Client: My target is the tRNA-binding domain of methionine--tRNA ligase from Halalkalibacterium halodurans: DFSKVELRIAEVIDAEPVKKADRLLKIQLDLGYEKRQVVSGIAKYYSPSDLIGKKVICVTNLKPVKLRGELSQGMILAGSEGDQLRLATVDGALPNGSLVK

The starting antibody Fv is: VH: EVQLVESGGGLVQPGGSLRLSCAASGFSIRDLQMNWVRQAPGKGLEWVGEIGSKLHNYTTHYAESVKGRFTISRDDSKNSLYLQMNSLKTEDTAVYYCARLLNWYKFFARVIDSENPWGQGTTVTVSS VL: DIVMTQTPLSLSVTPGQPASISCKSSQSLSHGPENNYLNWVLQKPGQSPQRLIYEASNRASGVPDRFSGSGSGTDFTLKISRVEAEDVGVYYCMQDVDDPTFGQGTKLEIK

Backbone model:
């Protein structure tokens, strides 16, 4: 079975800088069946306002961690090359929580 | 080319005060969280505290050993970081470094910042 | 506070021989398989600290490839494949999953 890693479409509903870290954002994701906070090191590339409403791909079956005082219940995927980073998303409309394979 | 230079260290009596400065050159501290770290003679490194950038409303956090006695501030227009030390104790005797410690913790992409220096240090001696 | 425990605290090594330093933390420093908030710092005699390894296994710019870091969770290791005279100093592990804390340091000497 391929499925040790669970990936789902999520929508960013809020984002804020993490007080104790200059590169981290705390991001509220809507997975449809629940909402979660993740912490991601993308503050150099995205402002909180850039993120609201974006669809992202979330790893949903990770053990939570508290990072610089903020709970992270997953990871969002990004592509990177050199000094550039772009969030991974879907190319059209899918419901929040849709499985990615 | 990238440097942090501390100054303001010296000899002070217990209960006294001292203000340390840290000047950055070759890079801007404007968008960066900055740190003070100290090292008592013959001892290891101890984090003292941090101050966030303007984006984080310059929020500060301190080690318990200095909370209430030390205050970190910054002046981004002068590219400088400061440590005000009050009610000094003999156990505050140390070399004090300013440093940029955090710049690579991200979940999906690594941002490597070659401008992550430690300063040369300034010595504070608290003695009667 | 997250407690960082290094072993050994002192290490005396013949030039050309390997060295290994262990760092254990009181809680996990990992988030997923690839994010480890563990750093190694070297302080050479009479000098300021300098970054060696970040995120457990990545060498900082200018660090020779004889230095390697490994580990995850609560257990991390720094290895030097062949110690050279310039490697003397005190090695510290440091976590930055929260407010930074350092190990006690491991003093490396040449015998």
């Amino acid at each position: 079975d391929f499925s040790k890693v669970e990936l789902r479409i999520a929508e960013v509903i809020d984002a804020e800088p993490v007080k104790k870290a200059d590169r981290l954002l705390k991001i509220q994701l809507d997975l449809g069946y629940e909402k979660r906070q993740v912490v991601s090191g993308i503050a150099k590339y995205y402002s909180p306002s850039d993120l609201i409403g974006k669809k992202v791909i979330c790893v949903t079956n990770l053990k939570p961690v508290k990072l610089r005082g903020e709970l992270s219940q997953g990871m969002i995927l990004a592509g990177s090359e050199g000094d550039q980073l772009r969030l991974a998303t879907v190319d059209g409309a899918l419901p929040n929580g849709s499985l990615v394979k | 080319e990238v440097q942090l230079v501390e100054s303001g260290g010296g000899l002070v009596q217990p209960g006294g005060s001292l203000r340390l400065s840290c000047a950055a050159s070759g890079f801007s501290i404007r968008d960066l969280q900055m740190n003070w770290v100290r090292q008592a003679p013959g001892k290891g490194l101890e984090w003292v505290g941090e101050i966030g950038s303007k984006l984080h409303n310059y929020t500060t956090h301190y080690a318990e050993s200095v909370k209430g006695r030390f205050t970190i501030s910054r002046d981004d227009s002068k590219n400088s970081l400061y440590l005000q030390m009050n009610s000094l104790k003999t156990e505050d005797t140390a070399v004090y470094y300013c440093a940029r410690l955090l710049n690579w913790y991200k979940f999906f992409a690594r941002v490597i910042d070659s401008e992550n220096p430690w300063g040369q240090g300034t010595t504070v001696t608290v003695s009667s | 506070d997250i407690v960082m425990t290094q072993t050994p605290l002192s290490l005396s090594v013949t030039p050309g021989q390997p060295a290994s330093i262990s760092c254990k933390s009181s809680q996990s420093l990992s988030h997923g398989p690839e994010n480890n908030y563990l750093n190694w710092v070297l302080q050479k005699p009479g000098q300021s600290p300098q970054r060696l390894i970040y995120e457990a296994s990545n060498r900082a710019s200018g660090v020779p490839d004889r230095f390697s870091g490994s580990g995850s969770g609560t257990d991390f290791t720094l290895k030097i494949s062949r110690v050279e005279a310039e490697d003397v100093g005190v090695y510290y592990c440091m976590q930055d999953v929260d407010d930074p804390t350092f190990g006690q340091g491991t003093k490396l000497e040449i015998k």

How does it sit?

Consultant: All structures and outcomes here are computed, not measured. Numbering is sequential along each chain. Heavy-chain E50 forms a salt bridge with target R68, heavy-chain D113 with target R23, and light-chain D98 and D99 with target K20. Heavy-chain F107 and F108 rest against a largely hydrophobic patch including target V39, M75 and L77.

Client: If we make heavy-chain L32->R, do we lose affinity?

Consultant: Yes, predicted affinity falls. This CDR-H1 leucine grazes target D22 and R23. The variant cannot be placed reliably, so contacts offer no explanation. The start remains our template, the best design so far.

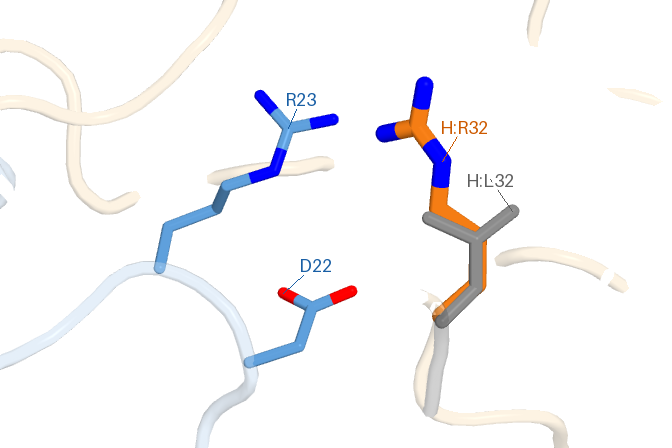
Heavy-chain L32->R overlaid on the earlier pose, with the old side chain gray, the new orange, and target D22 and R23 blue. The close-ups each come from a single predicted structure, whose polar contacts are dashed; a bond that most other predictions lack is treated as absent in the text.

Client: Does heavy-chain W104->D + light-chain V97->L bind less or more avidly than the template?

Consultant: More avidly, by prediction, and both changes carry forward. In CDR-H3, W104 has no stable contact, whereas aspartate forms a salt bridge with target R23. In CDR-L3, the longer leucine keeps valine's contacts with target L67 and R68 and also reaches V65. Either change could be responsible.

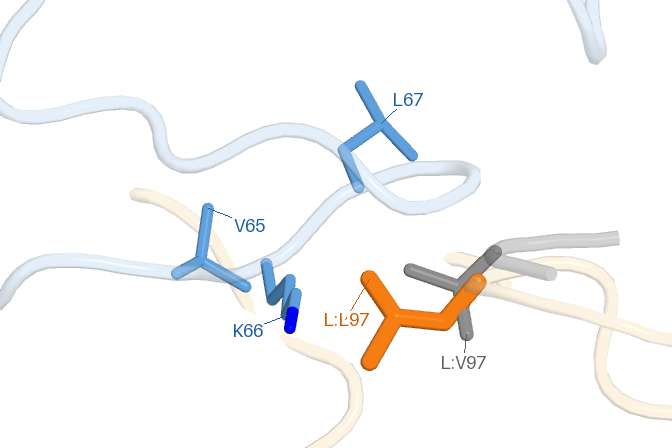
Light-chain V97->L beside target V65, K66 and L67.

Client: How does light-chain H31->E fare against the template?

Consultant: Far better in the predictions, and it becomes the template. The CDR-L1 histidine contacts target V65, S72, G74 and M75. With glutamate the pose shifts: it lies along target K66, L67 and R68 and hydrogen-bonds to the backbone of R68 and G69. A carboxylate plausibly suits this basic loop. Meanwhile, heavy-chain E50 switches from target R68 to K20, and heavy-chain D31 pairs with target R23.

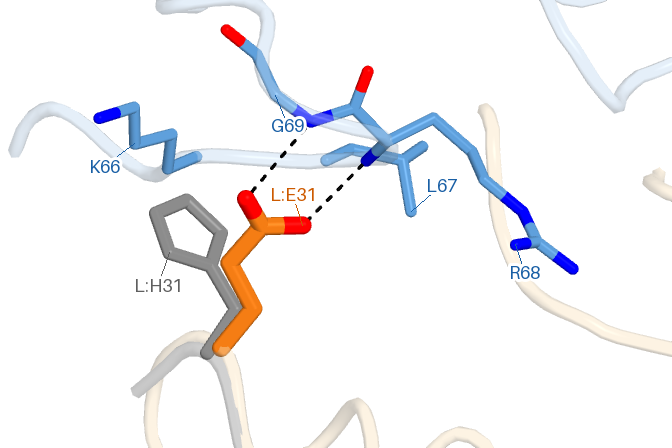
Light-chain H31->E against target K66 through G69, with the old binder overlaid on the new pose.

Client: Is the effect of heavy-chain H56->K + light-chain E31->D on affinity positive, negative, or null?

Consultant: Negative, as modelled, so the template stays. The CDR-H2 lysine keeps histidine's contacts with target P17, V18 and A21 and adds K19. The shorter aspartate touches only target K66, losing the backbone hydrogen bonds. That loss may matter, but this trial cannot separate the changes.

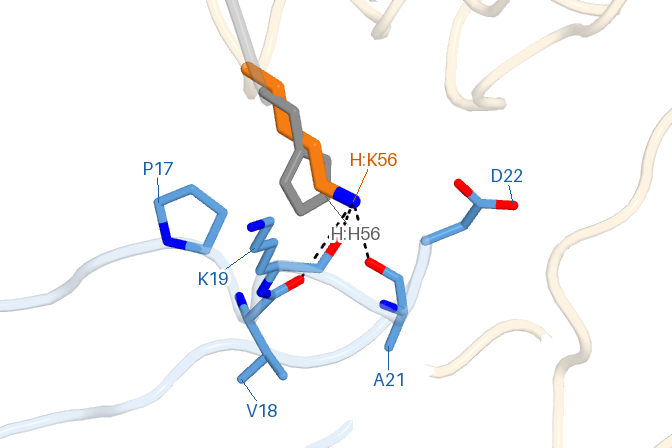
Heavy-chain H56->K beside target P17, V18, K19, A21 and D22.

Client: If we make light-chain E31->L + Y37->L, do we lose affinity?

Consultant: Yes, predicted affinity falls sharply. Both CDR-L1 leucines still touch target R68, but their side chains cannot hydrogen-bond to that loop's backbone as glutamate and tyrosine do. Heavy-chain Y105 also loses its hydrogen bond to target R68. Nonpolar contact seems a poor substitute here.

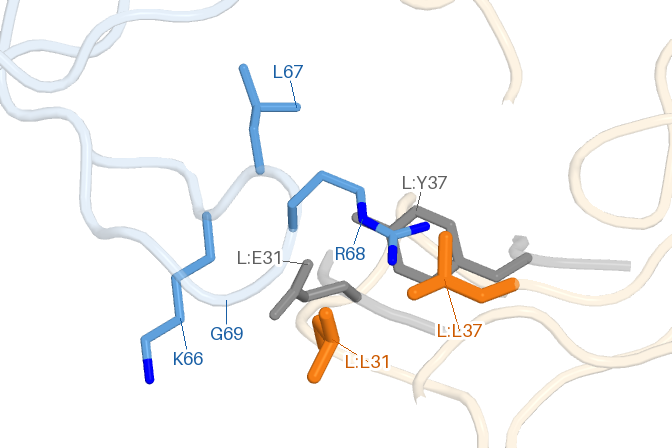
Light-chain E31->L + Y37->L beside target K66 through G69.

Client: Does heavy-chain F107->S + light-chain P100->L bind less or more avidly?

Consultant: About equally, by prediction, so neither is kept. Serine gives up the ring's contacts with target I42, I76, L77, A78 and L85, but retains the backbone hydrogen bonds to S40 and G41. Light-chain position 100 only brushes target K20 either way. The contacts don't explain why losing so much packing is tolerated.

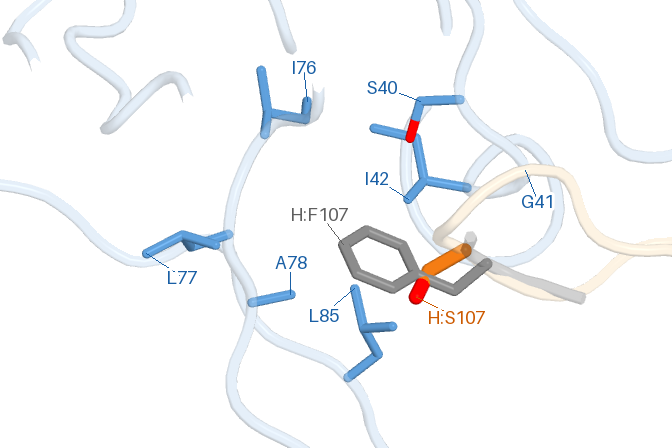
Heavy-chain F107->S among target S40, G41, I42, I76, L77, A78 and L85.

Client: How does light-chain E31->D fare alone?

Consultant: About equally in the predictions, and glutamate stays. Aspartate loses packing against target L67 and R68, but this time keeps the hydrogen bonds to the R68 and G69 backbone. The earlier setback with aspartate therefore probably reflects heavy-chain H56->K or the combination.

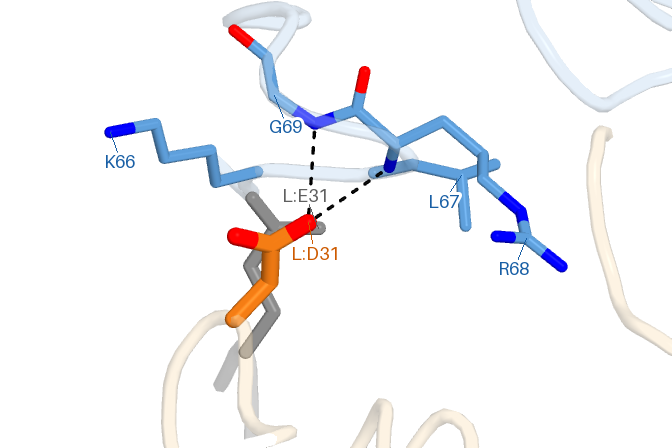
Light-chain E31->D beside target K66 through G69.

Client: Is the effect of heavy-chain K106->L positive, negative, or null?

Consultant: Essentially null, as computed. Lysine and leucine both just skim target G41 from CDR-H3, so the added hydrophobicity apparently finds nothing to bury against.

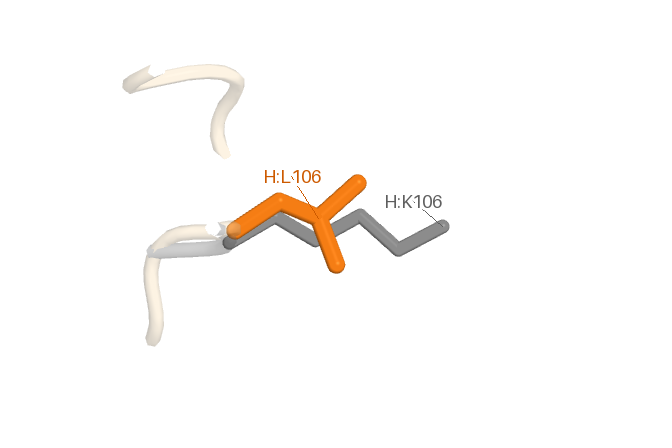
Heavy-chain K106->L, with no target residue near enough to draw.

Client: If we make light-chain L97->T, do we lose affinity?

Consultant: No, predicted affinity holds. In the shifted pose, leucine and threonine alike only graze target K20 and R68, which may explain the tolerance. The salt bridge from heavy-chain D31 to target R23 disappears without evident cost.

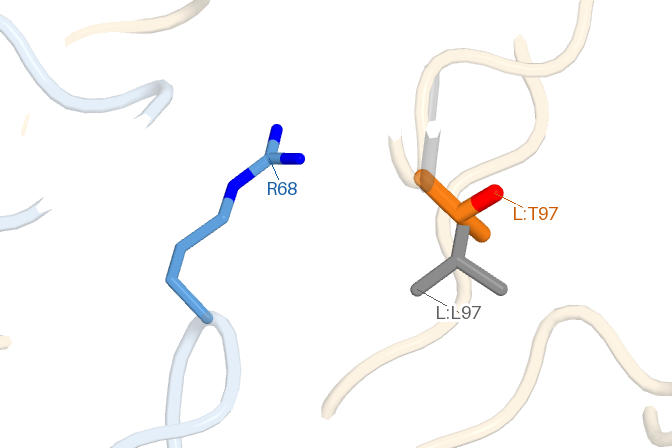
Light-chain L97->T near target R68.

Client: Does heavy-chain N103->T + light-chain E31->D bind less or more avidly?

Consultant: About equally, as modelled. Neither residue at heavy-chain 103 makes a lasting contact. The light-chain aspartate again holds the backbone of target R68 and G69, suggesting those bonds matter more than side-chain length.

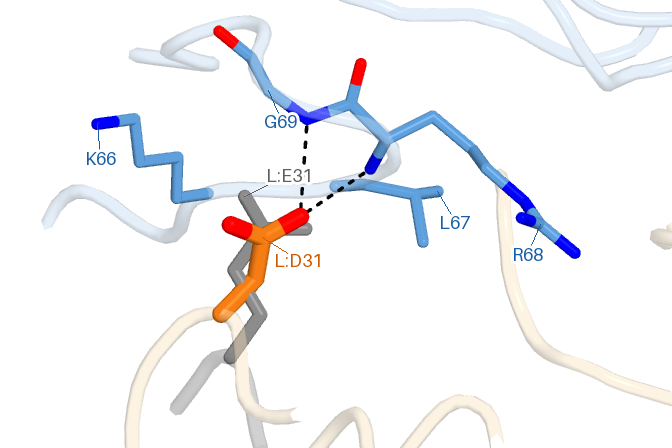
Light-chain E31->D alongside target K66, L67, R68 and G69.

Client: How does heavy-chain D31->G fare?

Consultant: About equally, by prediction, leaving the template unchanged. Glycine removes this CDR-H1 salt bridge to target R23 and merely brushes D22 and R23. The bridge looks dispensable, perhaps because heavy-chain D104 also pairs with that arginine.

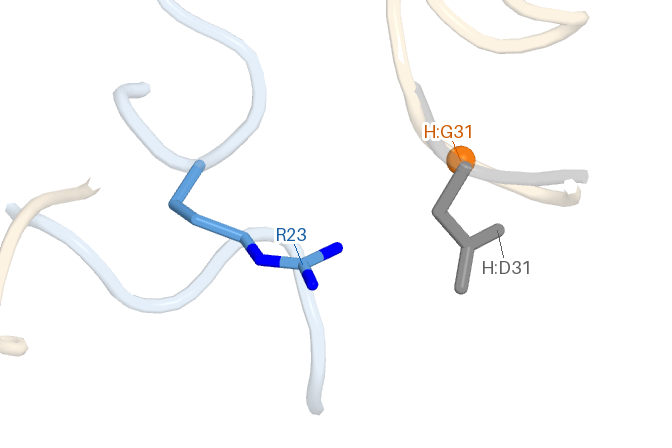
Heavy-chain D31->G near target R23.

Client: Is the effect of heavy-chain K106->N positive, negative, or null?

Consultant: Positive, as computed, and this becomes the template. Where lysine hardly reaches target G41, asparagine makes a backbone-to-backbone hydrogen bond with it, although heavy-chain D31 loses its salt bridge. Leucine also removes the charge without benefit, so asparagine may instead help by favoring a suitable loop shape.

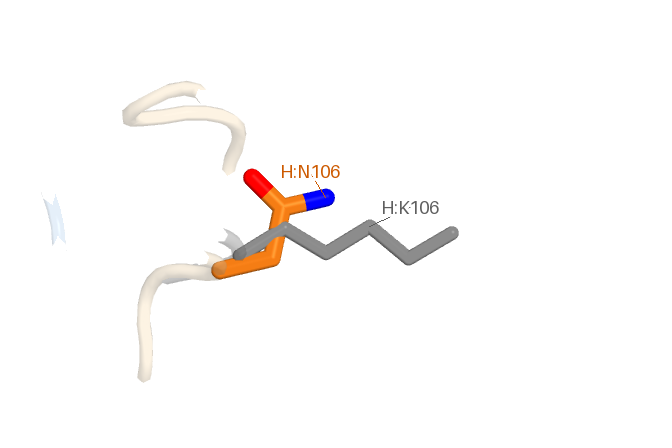
Heavy-chain K106->N, with no target residue within drawing distance.

Client: If we make heavy-chain L55->M, do we lose affinity?

Consultant: No, predicted affinity is kept, and leucine stays. Both residues rest on target P17 and L25 from CDR-H2, with methionine trading P48 for A43. Either hydrophobic shape appears to fit.

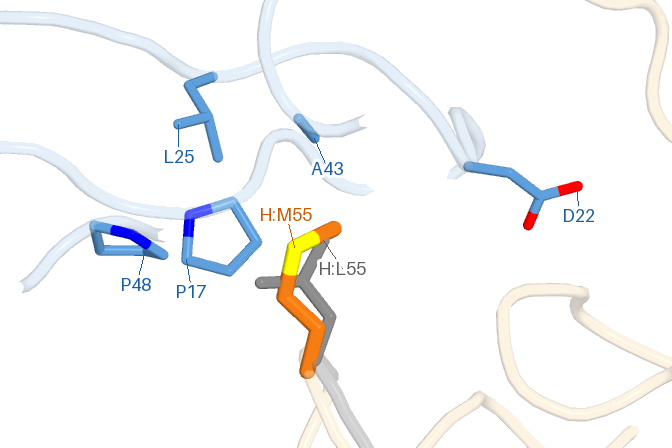
Heavy-chain L55->M among target P17, D22, L25, A43 and P48.

Client: Does heavy-chain Y105->N bind less or more avidly?

Consultant: Less avidly, by prediction. This CDR-H3 tyrosine lies against target A21, L24 and L67 and hydrogen-bonds to R68, while the smaller asparagine holds no steady contact. Heavy-chain D104, N106 and F107 also lose interactions with target R23, G41 and S40, respectively, so the ring probably helps seat the loop.

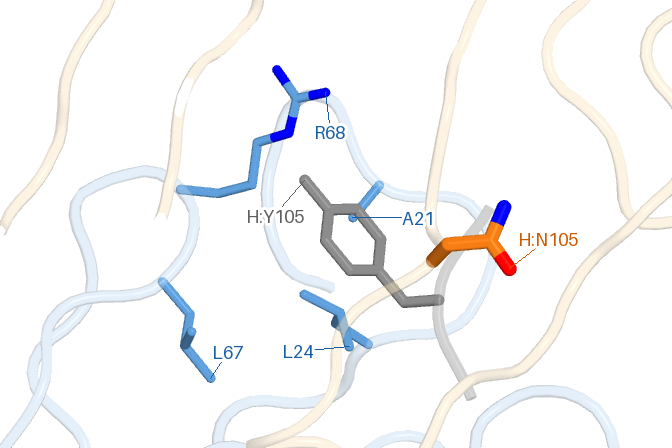
Heavy-chain Y105->N among target A21, L24, L67 and R68.

Client: How does heavy-chain L32->R fare on the current template?

Consultant: About equally in the predictions, so it isn't adopted. Leucine touches target D22. Arginine forms a salt bridge there but sits near positively charged target R23, and heavy-chain N106 loses its backbone bond. These effects may cancel. The same change hurts the starting design, so context matters.

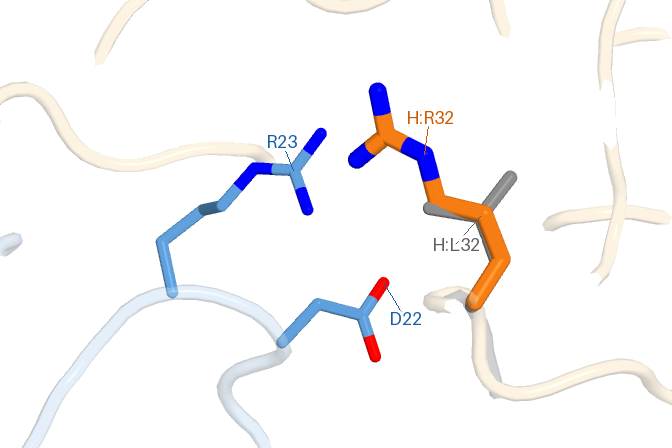
Heavy-chain L32->R beside target D22 and R23.

Client: Is the effect of light-chain D98->E positive, negative, or null?

Consultant: Effectively null, as modelled. Both CDR-L3 residues make a backbone hydrogen bond to target K20, which presumably depends little on side-chain length.

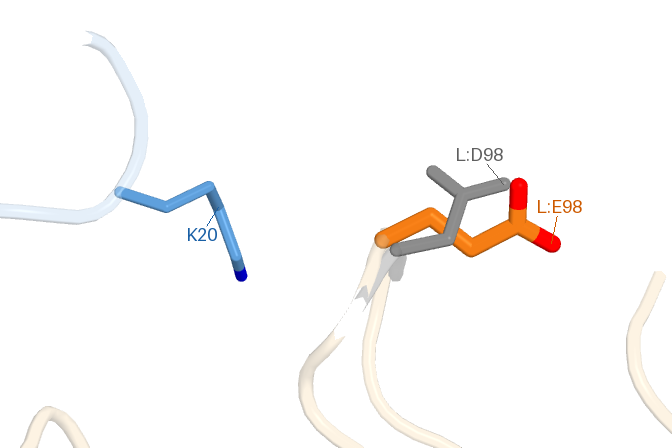
Light-chain D98->E near target K20.

Client: If we make heavy-chain D104->Q + light-chain D96->E, do we lose affinity?

Consultant: No, predicted affinity is about the same, and the template stays. Glutamine touches target R23 without a salt bridge, and the CDR-L3 glutamate loses the bridge to target R68 while keeping the backbone hydrogen bond. Heavy-chain R100 now pairs with target D22 instead of crowding R23, which may compensate.

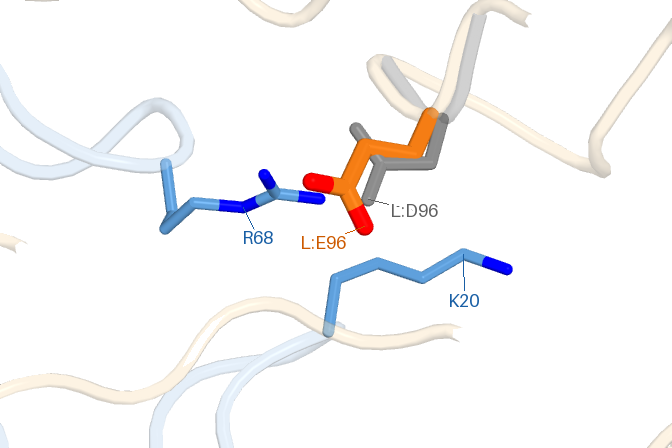
Light-chain D96->E near target K20 and R68.

Client: Which design is best overall?

Consultant: The one carrying heavy-chain W104->D + K106->N and light-chain H31->E + V97->L, predicted with a confident interface to bind far better than the start: VH: EVQLVESGGGLVQPGGSLRLSCAASGFSIRDLQMNWVRQAPGKGLEWVGEIGSKLHNYTTHYAESVKGRFTISRDDSKNSLYLQMNSLKTEDTAVYYCARLLNDYNFFARVIDSENPWGQGTTVTVSS VL: DIVMTQTPLSLSVTPGQPASISCKSSQSLSEGPENNYLNWVLQKPGQSPQRLIYEASNRASGVPDRFSGSGSGTDFTLKISRVEAEDVGVYYCMQDLDDPTFGQGTKLEIK

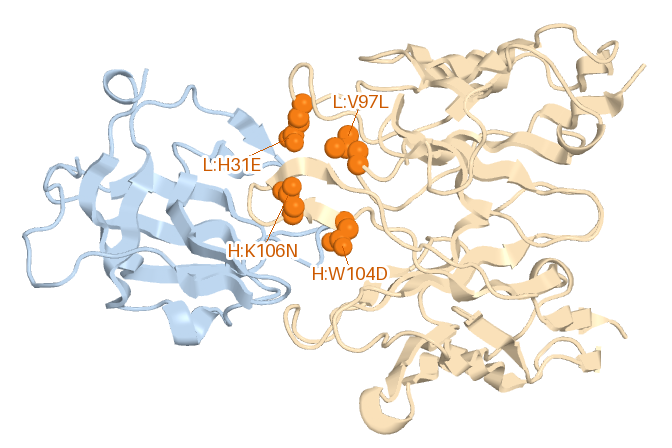
The final complex, with the target pale blue, the binder pale orange, and side chains differing from the start as orange spheres.

Client: What does this target want from a binder?

Consultant: Above all, the predictions favor hydrogen bonds to the target backbone at R68 and G69. That means an acidic residue at light-chain 31, either glutamate or aspartate, with light-chain Y37 alongside. In the heavy chain, they favor tyrosine at 105, spanning target A21, L24 and L67, and asparagine at 106 beside target G41. Heavy-chain 55 accepts leucine or methionine against target P17 and L25, while heavy-chain 107 may contribute more through its backbone than its ring. Several individual salt bridges, particularly to target R23, appear replaceable.

The predictions argue against putting leucines at both light-chain 31 and 37, shrinking heavy-chain Y105 to asparagine, or combining heavy-chain H56->K with light-chain E31->D. Arginine at heavy-chain 32 is neutral at best.